User: The target is a bacterial SET domain-containing protein-lysine N-methyltransferase.

Target sequence: MIEIKKSRYGRGIFASRTIQKGELIHQAPVIVCPGDQYKKLKKTALRNYYFNWGENYDHVAIALGYGSLFNHSYSPNAMFENNLKEETVDFIALKRIKAGEEIFVNYNGDPEDKGPLWFDVW

Starting minibinder sequence: PKNRLIQLLNKENMKEIVEIIRDAKTVEEAREKIEEVLKRAGLDEEDFRNALDFLVRWFEIVLKDPSKLNFLIKFYRKAYGV

Computed backbone of the complex, before any changes:
């Protein structure tokens, strides 16, 4: 369904076949960390890869599988949701995605959120 | 969401921030008031500086296009269960 290819921003996730609107693209298992571990993570290569996690977002999590390789767009063709029960980040198609197209999510979580990204400012 | 503010600011801090961004008239006023909130949040120097710059940029965006405040409010309500 998906594959890693070279993107404008390094690596990205691309559709290897047509993906239909509403289709589950990927369930990325996560490693859940205590919330204050972001202080250590921010000084590492992982500084821009963690997800806010938990009912109150009191933890951070690192997505495994392909989950940390999806790139950002303010006009995404997919979205992600935290699945607390399964401990996954679920990636879901917002529209039909053709084979060979890159799959983008909005890192703000809400596909329509036009607010700045934390790391784009720096 | 991947927004780092959630790990830095509690609900009360973010409420004050939203109100400042809604009500301030100038970048200087917003910066000063945001700095006061961030001092109370107990951030290290790096987090303080990054949060201040990020939030001032949010203010600049809202100043130019007030409808963008709705995205910040929606984020606040969803992230903090308000």
């Amino acid at each position: 369904m998906i594959e890693i290819k070279k993107s404008r921003y390094g690596r990205g996730i691309f559709a290897s076949r047509t993906i239909q609107k509403g289709e589950l693209i990927h369930q990325a298992p996560v490693i859940v960390c205590p919330g204050d571990q972001y202080k250590k993570l921010k000084k590492t290569a992982l500084r821009n890869y963690y997800f806010n996690w938990g009912e109150n977002y009191d933890h951070v999590a690192i997505a495994l599988g392909y989950g940390s390789l999806f790139n950002h767009s303010y006009s995404p063709n997919a979205m992600f949701e935290n699945n607390l029960k399964e401990e996954t980040v679920d990636f879901i198609a917002l529209k039909r995605i053709k084979a060979g197209e890159e799959i983008f999510v909005n890192y703000n979580g809400d596909p329509e959120d036009k607010g700045p990204l934390w790391f784009d400012v720096w | 969401p991947k927004n780092r503010l959630i790990q830095l600011l509690n609900k009360e801090n973010m409420k004050e921030i939203v109100e400042i961004i809604r009500d301030a008239k100038t970048v200087e006023e917003a910066r000063e008031k945001i700095e006061e909130v961030l001092k109370r949040a107990g951030l290290d120097e790096e987090d303080f500086r990054n949060a201040l710059d990020f939030l001032v940029r949010w203010f600049e965006i809202v100043l130019k296009d007030p409808s963008k405040l709705n995205f910040l409010i929606k984020f606040y309500r969803k992230a903090y269960g308000v």

All structures and binding effects discussed here are computed, not measured. What does the binder mutant Arg4Pro/Lys68Gln do?

Model: Computed binding goes up sharply, making this mutant the incumbent. In the binder's N-terminal loop, Arg4 hydrogen-bonds to target Arg47, Asn48 and Tyr50. Proline gives up those bonds and rests its ring against target Tyr38 and Trp118. In helix 4, Lys68 only grazes target Lys114, whereas glutamine packs against it and hydrogen-bonds to the backbone there and at Glu112. Nonpolar packing and relief of lysine-lysine repulsion may both help, but their shares cannot be separated.

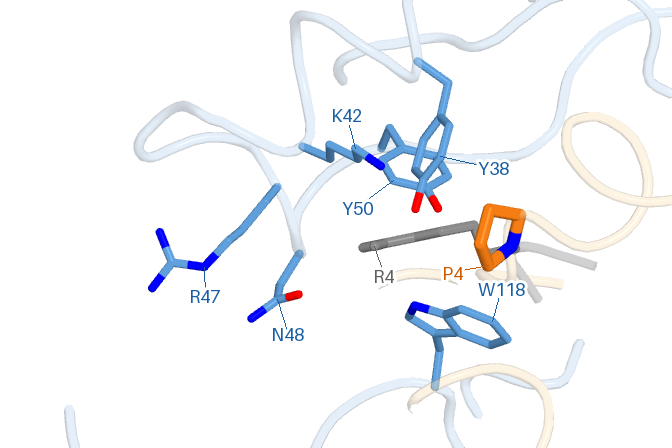
Arg4Pro near target Tyr38, Tyr50 and Trp118, with the old side chain gray, the new one orange and target residues blue. Each close-up shows one of several predicted models, with close polar atoms joined by dashes; the description keeps to bonds found in a majority of the models.

User: What about Asp47Ser/Lys74Tyr on that incumbent?

Model: The modelled interaction gets much weaker. In the incumbent, Asp47 in helix 3 forms a salt bridge with target Lys42, and Lys74 in helix 4 with target Asp110. Both replacements are uncharged, so lost charge pairing is a plausible cause, although the mutant cannot be placed reliably enough to read its contacts.

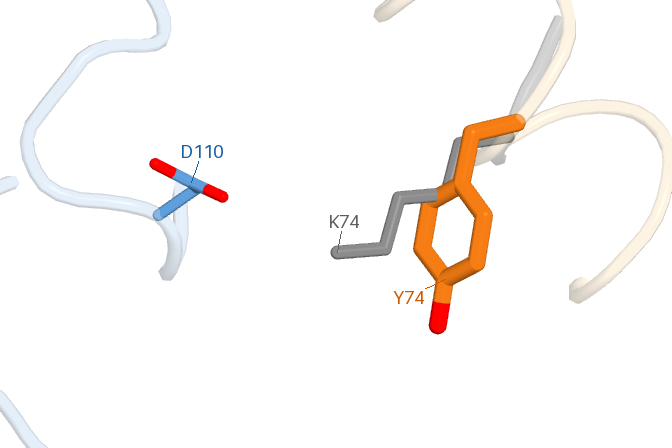
Lys74Tyr overlaid on the incumbent's pose, beside target Asp110.

User: And Asp47Ile/Trp58Asn?

Model: This pair is predicted to destabilize the complex greatly. Isoleucine cannot form a salt bridge with target Lys42, and asparagine lacks the broad ring that binder Trp58, in helix 3, lays against target Gly115 and Pro116. Either loss could matter, and the mutant's position on the target is uncertain.

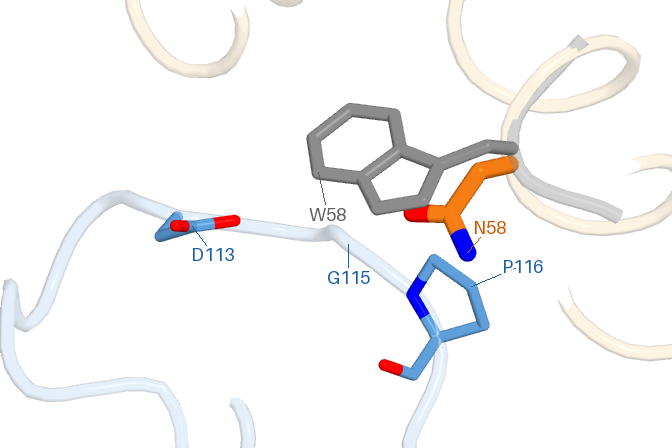
Trp58Asn overlaid on the incumbent's pose, near target Gly115 and Pro116.

User: How does Asn3Gln/Asp47Glu fare?

Model: Computed binding goes down. Binder Asn3 packs against target Trp118 while its backbone hydrogen-bonds to target Asn52; glutamine only brushes them. Binder Glu47 keeps its charge but loses the bridge to target Lys42 in this mutant. Each side chain grows by just one methylene, which suggests that at least one site is sensitive to length.

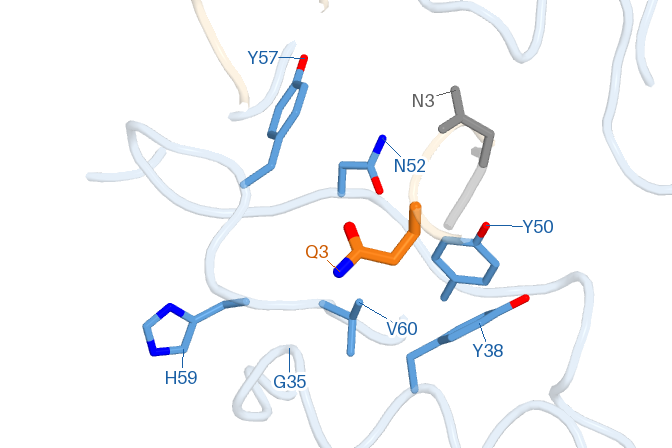
Asn3Gln with target Tyr50, Asn52 and Tyr57.

User: What happens with Leu5Arg/Phe71Leu?

Model: The modelled interaction becomes far weaker. In the binder loop, Arg5 packs against target Trp118, which leucine hardly reaches. In helix 4, Phe71 spans target Asp110, Glu112 and Asp113, and the smaller leucine lets go of Glu112. Binder Pro4 also leaves target Tyr38, so the lost packing may outweigh the gain.

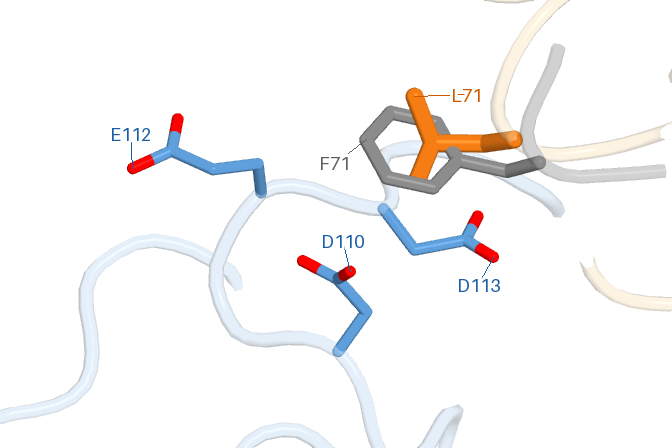
Phe71Leu beside target Asp110, Glu112 and Asp113.

User: What does Pro4Tyr/Phe54Met do?

Model: It sends computed binding steeply down. Binder Tyr4 merely skims target Tyr50, abandoning proline's place against Tyr38 and Trp118. In helix 3, Phe54 covers target Pro116, Leu117 and Trp118, while methionine holds only Trp118. The first site may suit a compact ring and the second a broad, flat one.

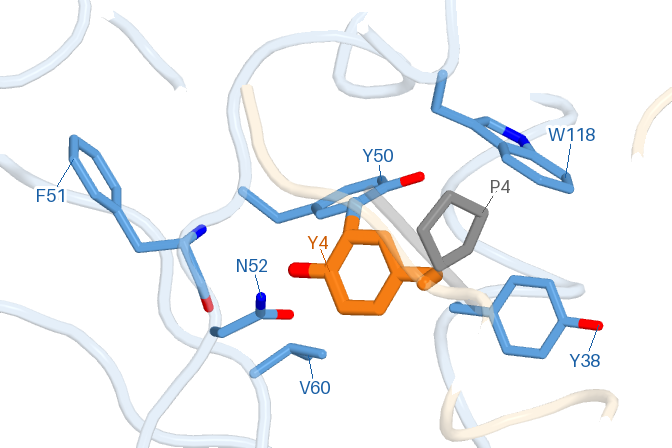
Pro4Tyr among target Tyr38, Tyr50 and Trp118.

User: And Asn3Leu/Phe71Asn?

Model: The changes are predicted to destabilize the complex strongly. Binder Leu3 still meets target Trp118 but lacks the backbone bond to Asn52. Binder Asn71 retains only target Asp113 from the patch phenylalanine covers. A new salt bridge from binder Lys2 to that aspartate apparently does not compensate.

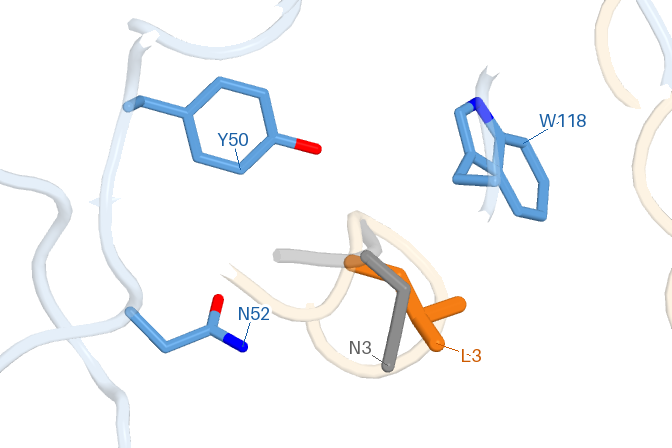
Asn3Leu with target Tyr50, Asn52 and Trp118.

User: What is the effect of Pro4Ala/Leu8Lys?

Model: The modelled interaction gets weaker. Binder Ala4 touches target Trp122 instead of Tyr38 and Trp118. Further along the binder loop, Leu8 rests on target Trp118, whereas lysine brings a positive charge close to target Lys42. Lost aromatic packing and charge repulsion are both likely costs.

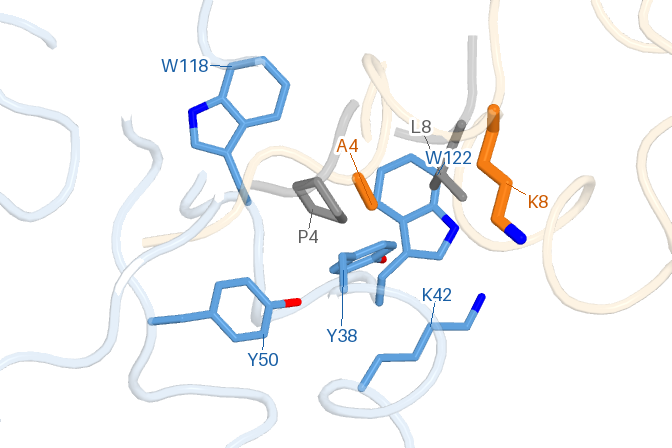
Pro4Ala/Leu8Lys with target Tyr38, Lys42, Trp118 and Trp122.

User: How about Asn3Glu/Gln68Glu?

Model: Computed binding goes down a long way. Binder Glu3 loses asparagine's hold on target Asn52 and Trp118. Binder Glu68 still touches target Lys114, but it has no side-chain amide to donate hydrogen bonds to the backbone, and its negative charge lies near target Asp113. That acidic loop probably disfavors another carboxylate.

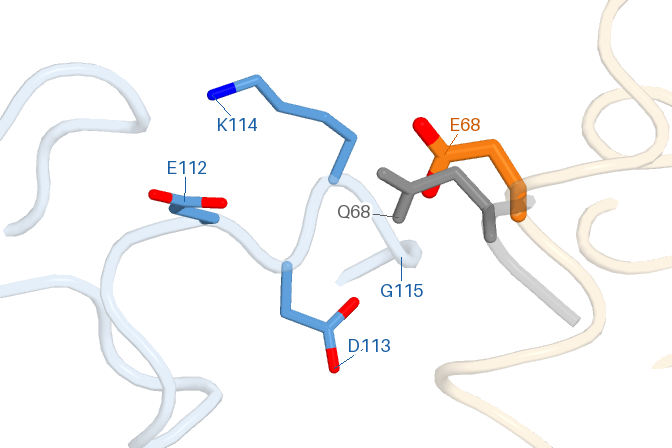
Gln68Glu beside target Glu112, Asp113 and Lys114.

User: What is predicted for Trp58Asn/Ile61Tyr?

Model: A much weaker modelled interaction. The incumbent's Trp58 and Ile61, both in helix 3, lie against target Gly115 and Pro116. Shrinking one and enlarging the other may spoil that nonpolar fit, but no dependable bound arrangement emerges. Both mutants containing Trp58Asn fare badly, though neither isolates it.

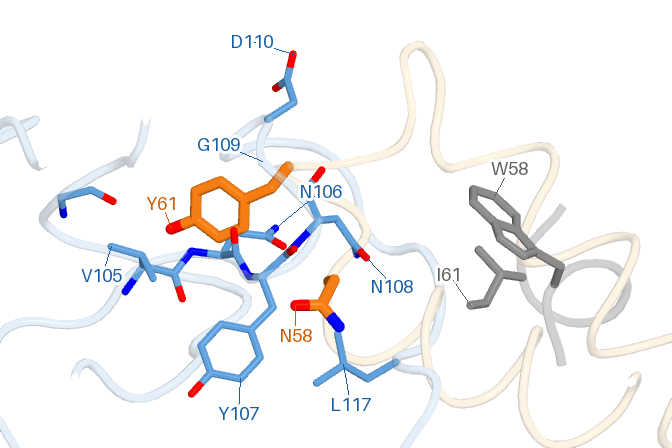
Trp58Asn/Ile61Tyr overlaid on the incumbent's pose, with target Tyr107, Asp110 and Leu117.

User: What does Pro1Asn/Ala51Leu do?

Model: It is predicted to destabilize the complex. At the binder's N-terminus, asparagine keeps proline's contact with target Tyr57 and adds hydrogen bonding to Asn52 and the backbone of Asn108. In helix 3, Leu51 meets target Trp118 as alanine does, while binder Asn3 loses its contact with that ring. The larger leucine might crowd the site, but the contacts give no clear explanation.

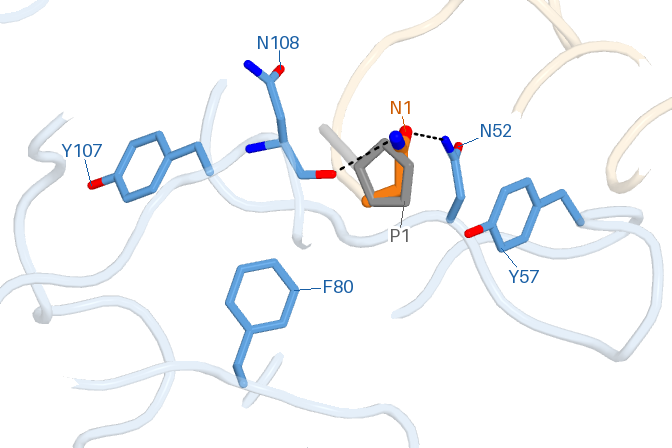
Pro1Asn near target Asn52, Tyr57 and Asn108.

User: And Pro1Asn/Phe71Trp?

Model: Here computed binding goes down sharply. Binder Asn1 again bonds to target Asn52 and Asn108. Binder Trp71 keeps target Glu112 and Asp113 but trades Asp110 for Lys114. Meanwhile binder Pro4 comes off target Tyr38, and binder Leu8 off target Trp118. Extra hydrogen bonds at the terminus seem a poor exchange for that packing.

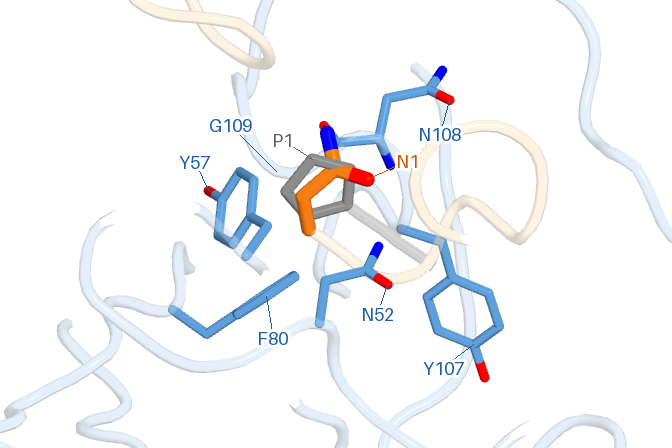
Pro1Asn with target Asn52, Tyr57, Tyr107 and Asn108.

User: How does Leu5Tyr/Phe71Tyr compare?

Model: The modelled interaction is weaker than the incumbent's. Binder Tyr5 finds no lasting partner, losing even leucine's glancing touch on target Trp118. Binder Tyr71 covers the same three acidic target residues as phenylalanine, so the changed sites explain little. The cost may lie at the binder's terminus, where Pro1 releases target Asn52 and Tyr57, and Lys2 stops packing against target Tyr107.

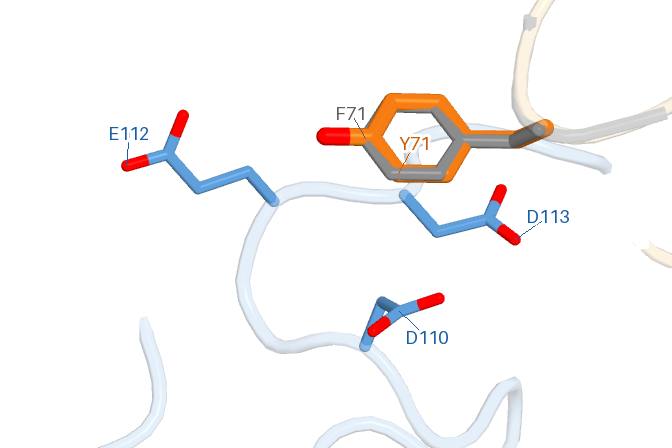
Phe71Tyr beside target Asp110, Glu112 and Asp113.

User: What happens with Asn3Met/Arg57Gln?

Model: Computed binding goes down. Binder Met3 only brushes asparagine's partners, target Asn52 and Trp118. In helix 3, Gln57 stays against target Pro116 but lacks arginine's hydrogen bond to the Leu117 backbone. Glutamine, leucine, glutamate and methionine at binder position 3 all lose the bond to target Asn52, which suggests that asparagine helps shape the loop, although each comes with a second change.

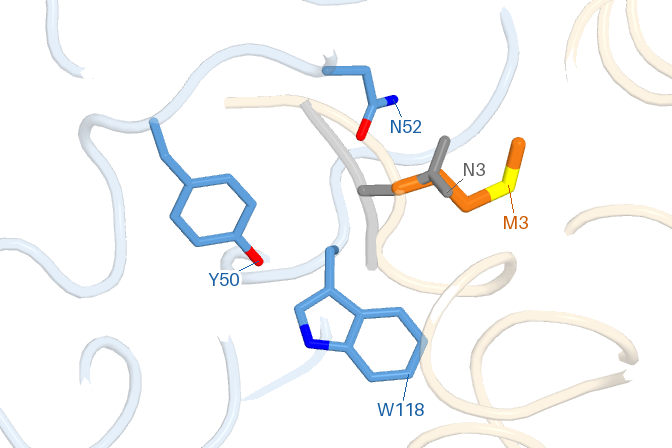
Asn3Met with target Tyr50, Asn52 and Trp118.

User: What about Ile6Leu/Leu8Ile?

Model: The swap is predicted to destabilize the complex. In the binder loop, Ile6 sits at the fringe of target Asn52, Asn56 and Tyr57, and leucine settles against Tyr57. Binder Ile8, however, leaves target Trp118 and scarcely reaches Trp122. Branching next to the backbone may keep it from the tryptophan that Leu8 covers.

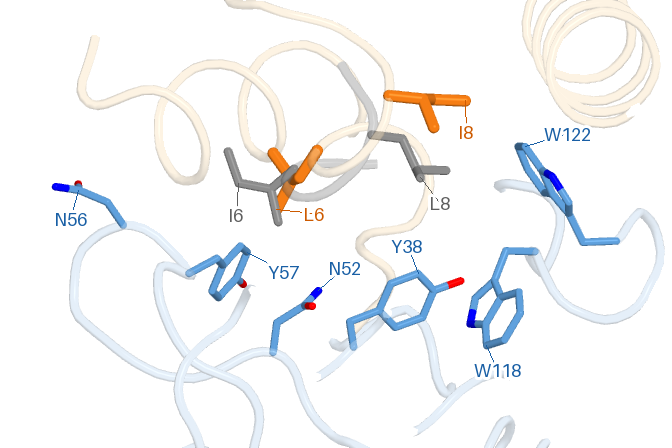
Ile6Leu/Leu8Ile with target Tyr57, Trp118 and Trp122.

User: And Lys2Gly/Ile61Val?

Model: The modelled interaction gets stronger, and this mutant becomes the incumbent. Binder Lys2 lies against target Tyr49 and Tyr107 and pairs its backbone with that of Tyr107. Glycine pairs with the backbone of target Tyr50 instead, and binder Pro1 moves from target Asn52 and Tyr57 onto Phe51 and Tyr107. Binder Val61 touches target Lys114 in place of Gly115 and Pro116. Glycine's flexibility may let the terminus seat more comfortably, but valine could contribute too.

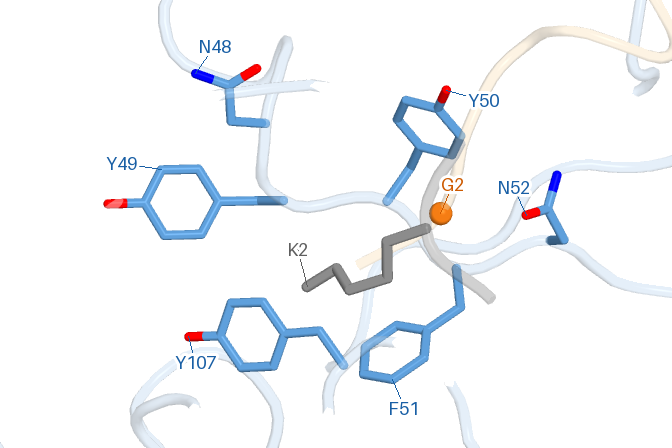
Lys2Gly among target Tyr49, Tyr50, Phe51 and Tyr107.

User: What does Ile6Met/Asp47Glu do to that incumbent?

Model: Computed binding stays about level, so neither change is kept. Binder Met6 packs against target Tyr57, which isoleucine hardly reaches. Binder Glu47 preserves the salt bridge to target Lys42 this time, but binder Asp44 loses its own bridge to that lysine. The gain and loss may cancel, and glutamate appears tolerable in this setting.

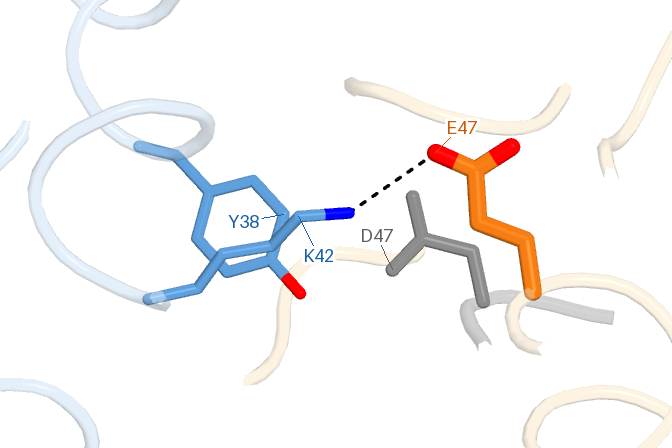
Asp47Glu beside target Tyr38 and Lys42.

User: How does Leu5Phe/Asp44Thr fare?

Model: The modelled interaction gets far weaker. Binder Phe5 loses leucine's faint touch on target Trp118 and finds nothing else. Binder Asp44, in the loop before helix 3, pairs with target Lys42, while neutral threonine makes no persistent contact. Binder Arg57 also loses its bond to target Leu117. Since the previous mutant sheds the Asp44 bridge at no net cost, that loss alone may not explain so large a drop.

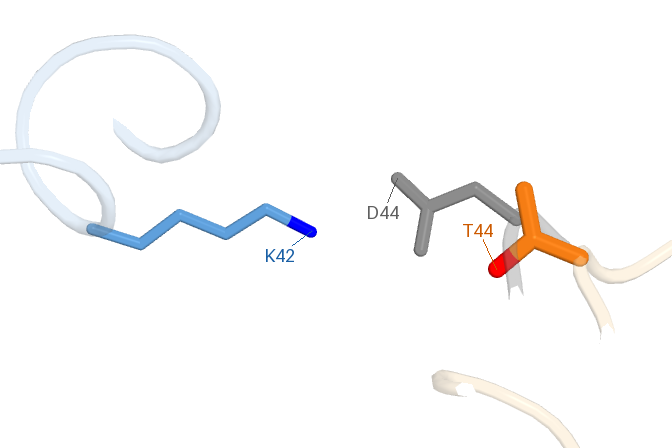
Asp44Thr beside target Lys42.

User: What about Ile6Lys/Asn50Gln?

Model: These changes are predicted to stabilize the complex, and both are kept. Where isoleucine only grazes the surface, binder Lys6 lies along target Tyr57, hydrogen-bonds to the Asn56 backbone and forms a salt bridge with Asp58. In helix 3, Gln50 keeps asparagine's packing against target Trp118 and adds hydrogen bonds to its backbone and side chain. Both longer side chains seem to reach polar partners that the shorter ones miss, though neither is tested alone.

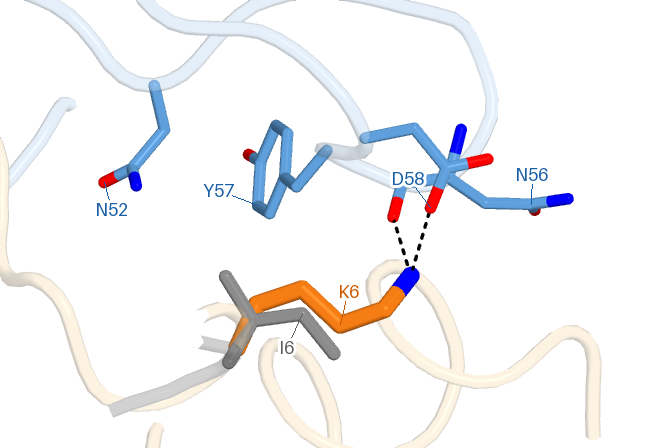
Ile6Lys with target Asn56, Tyr57 and Asp58.

User: Which design ranks highest overall?

Model: That last mutant, which carries Lys2Gly/Arg4Pro/Ile6Lys/Asn50Gln/Ile61Val/Lys68Gln relative to the start. Its computed binding is far stronger than the starting design's, and its interface is predicted with confidence.

Final minibinder sequence: PGNPLKQLLNKENMKEIVEIIRDAKTVEEAREKIEEVLKRAGLDEEDFRQALDFLVRWFEVVLKDPSQLNFLIKFYRKAYGV

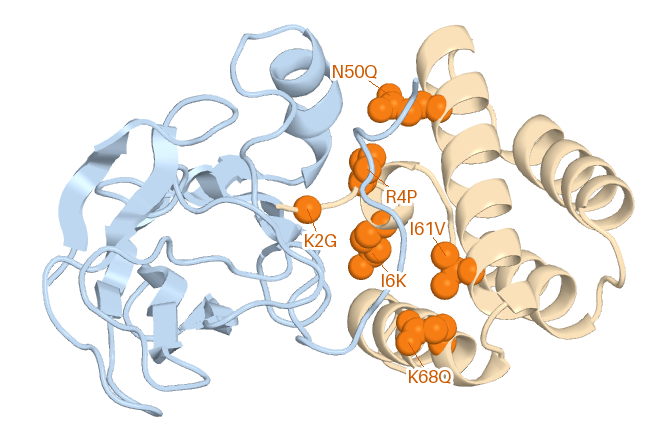
The whole final complex, with the target pale blue, the binder pale orange and side chains that differ from the start as orange spheres.

User: What does this target want from a binder?

Model: The predictions favor close packing along the target loop from Gly115 to Trp118. Binder Asn3, Pro4, Leu8, Gln50, Ala51 and Phe54 surround the tryptophan, while binder Phe54, Arg57 and Trp58 cover target Pro116. The binder's N-terminal loop does best with compact residues, Pro1, Gly2, Asn3 and Pro4, which bring its backbone within bonding reach of target Tyr50 and Asn52.

Around that core, they favor complementary charges: binder Asp44 and an acid at position 47 facing target Lys42, binder Lys6 facing target Asp58, and binder Lys74 facing target Asp110. The target stretch from Asp110 to Lys114 is best matched by phenylalanine at binder position 71, a neutral hydrogen-bond donor at 68 and a modest nonpolar side chain at 61.

The predictions disfavor like charges near target Lys42 or Asp113, removing the aromatic rings at binder positions 54, 58 and 71, and adding bulky rings at 4, 5 or 61. Extra hydrogen bonds do not reliably help when packing is lost. Because every mutant combines two changes, each preference for a single position remains an inference.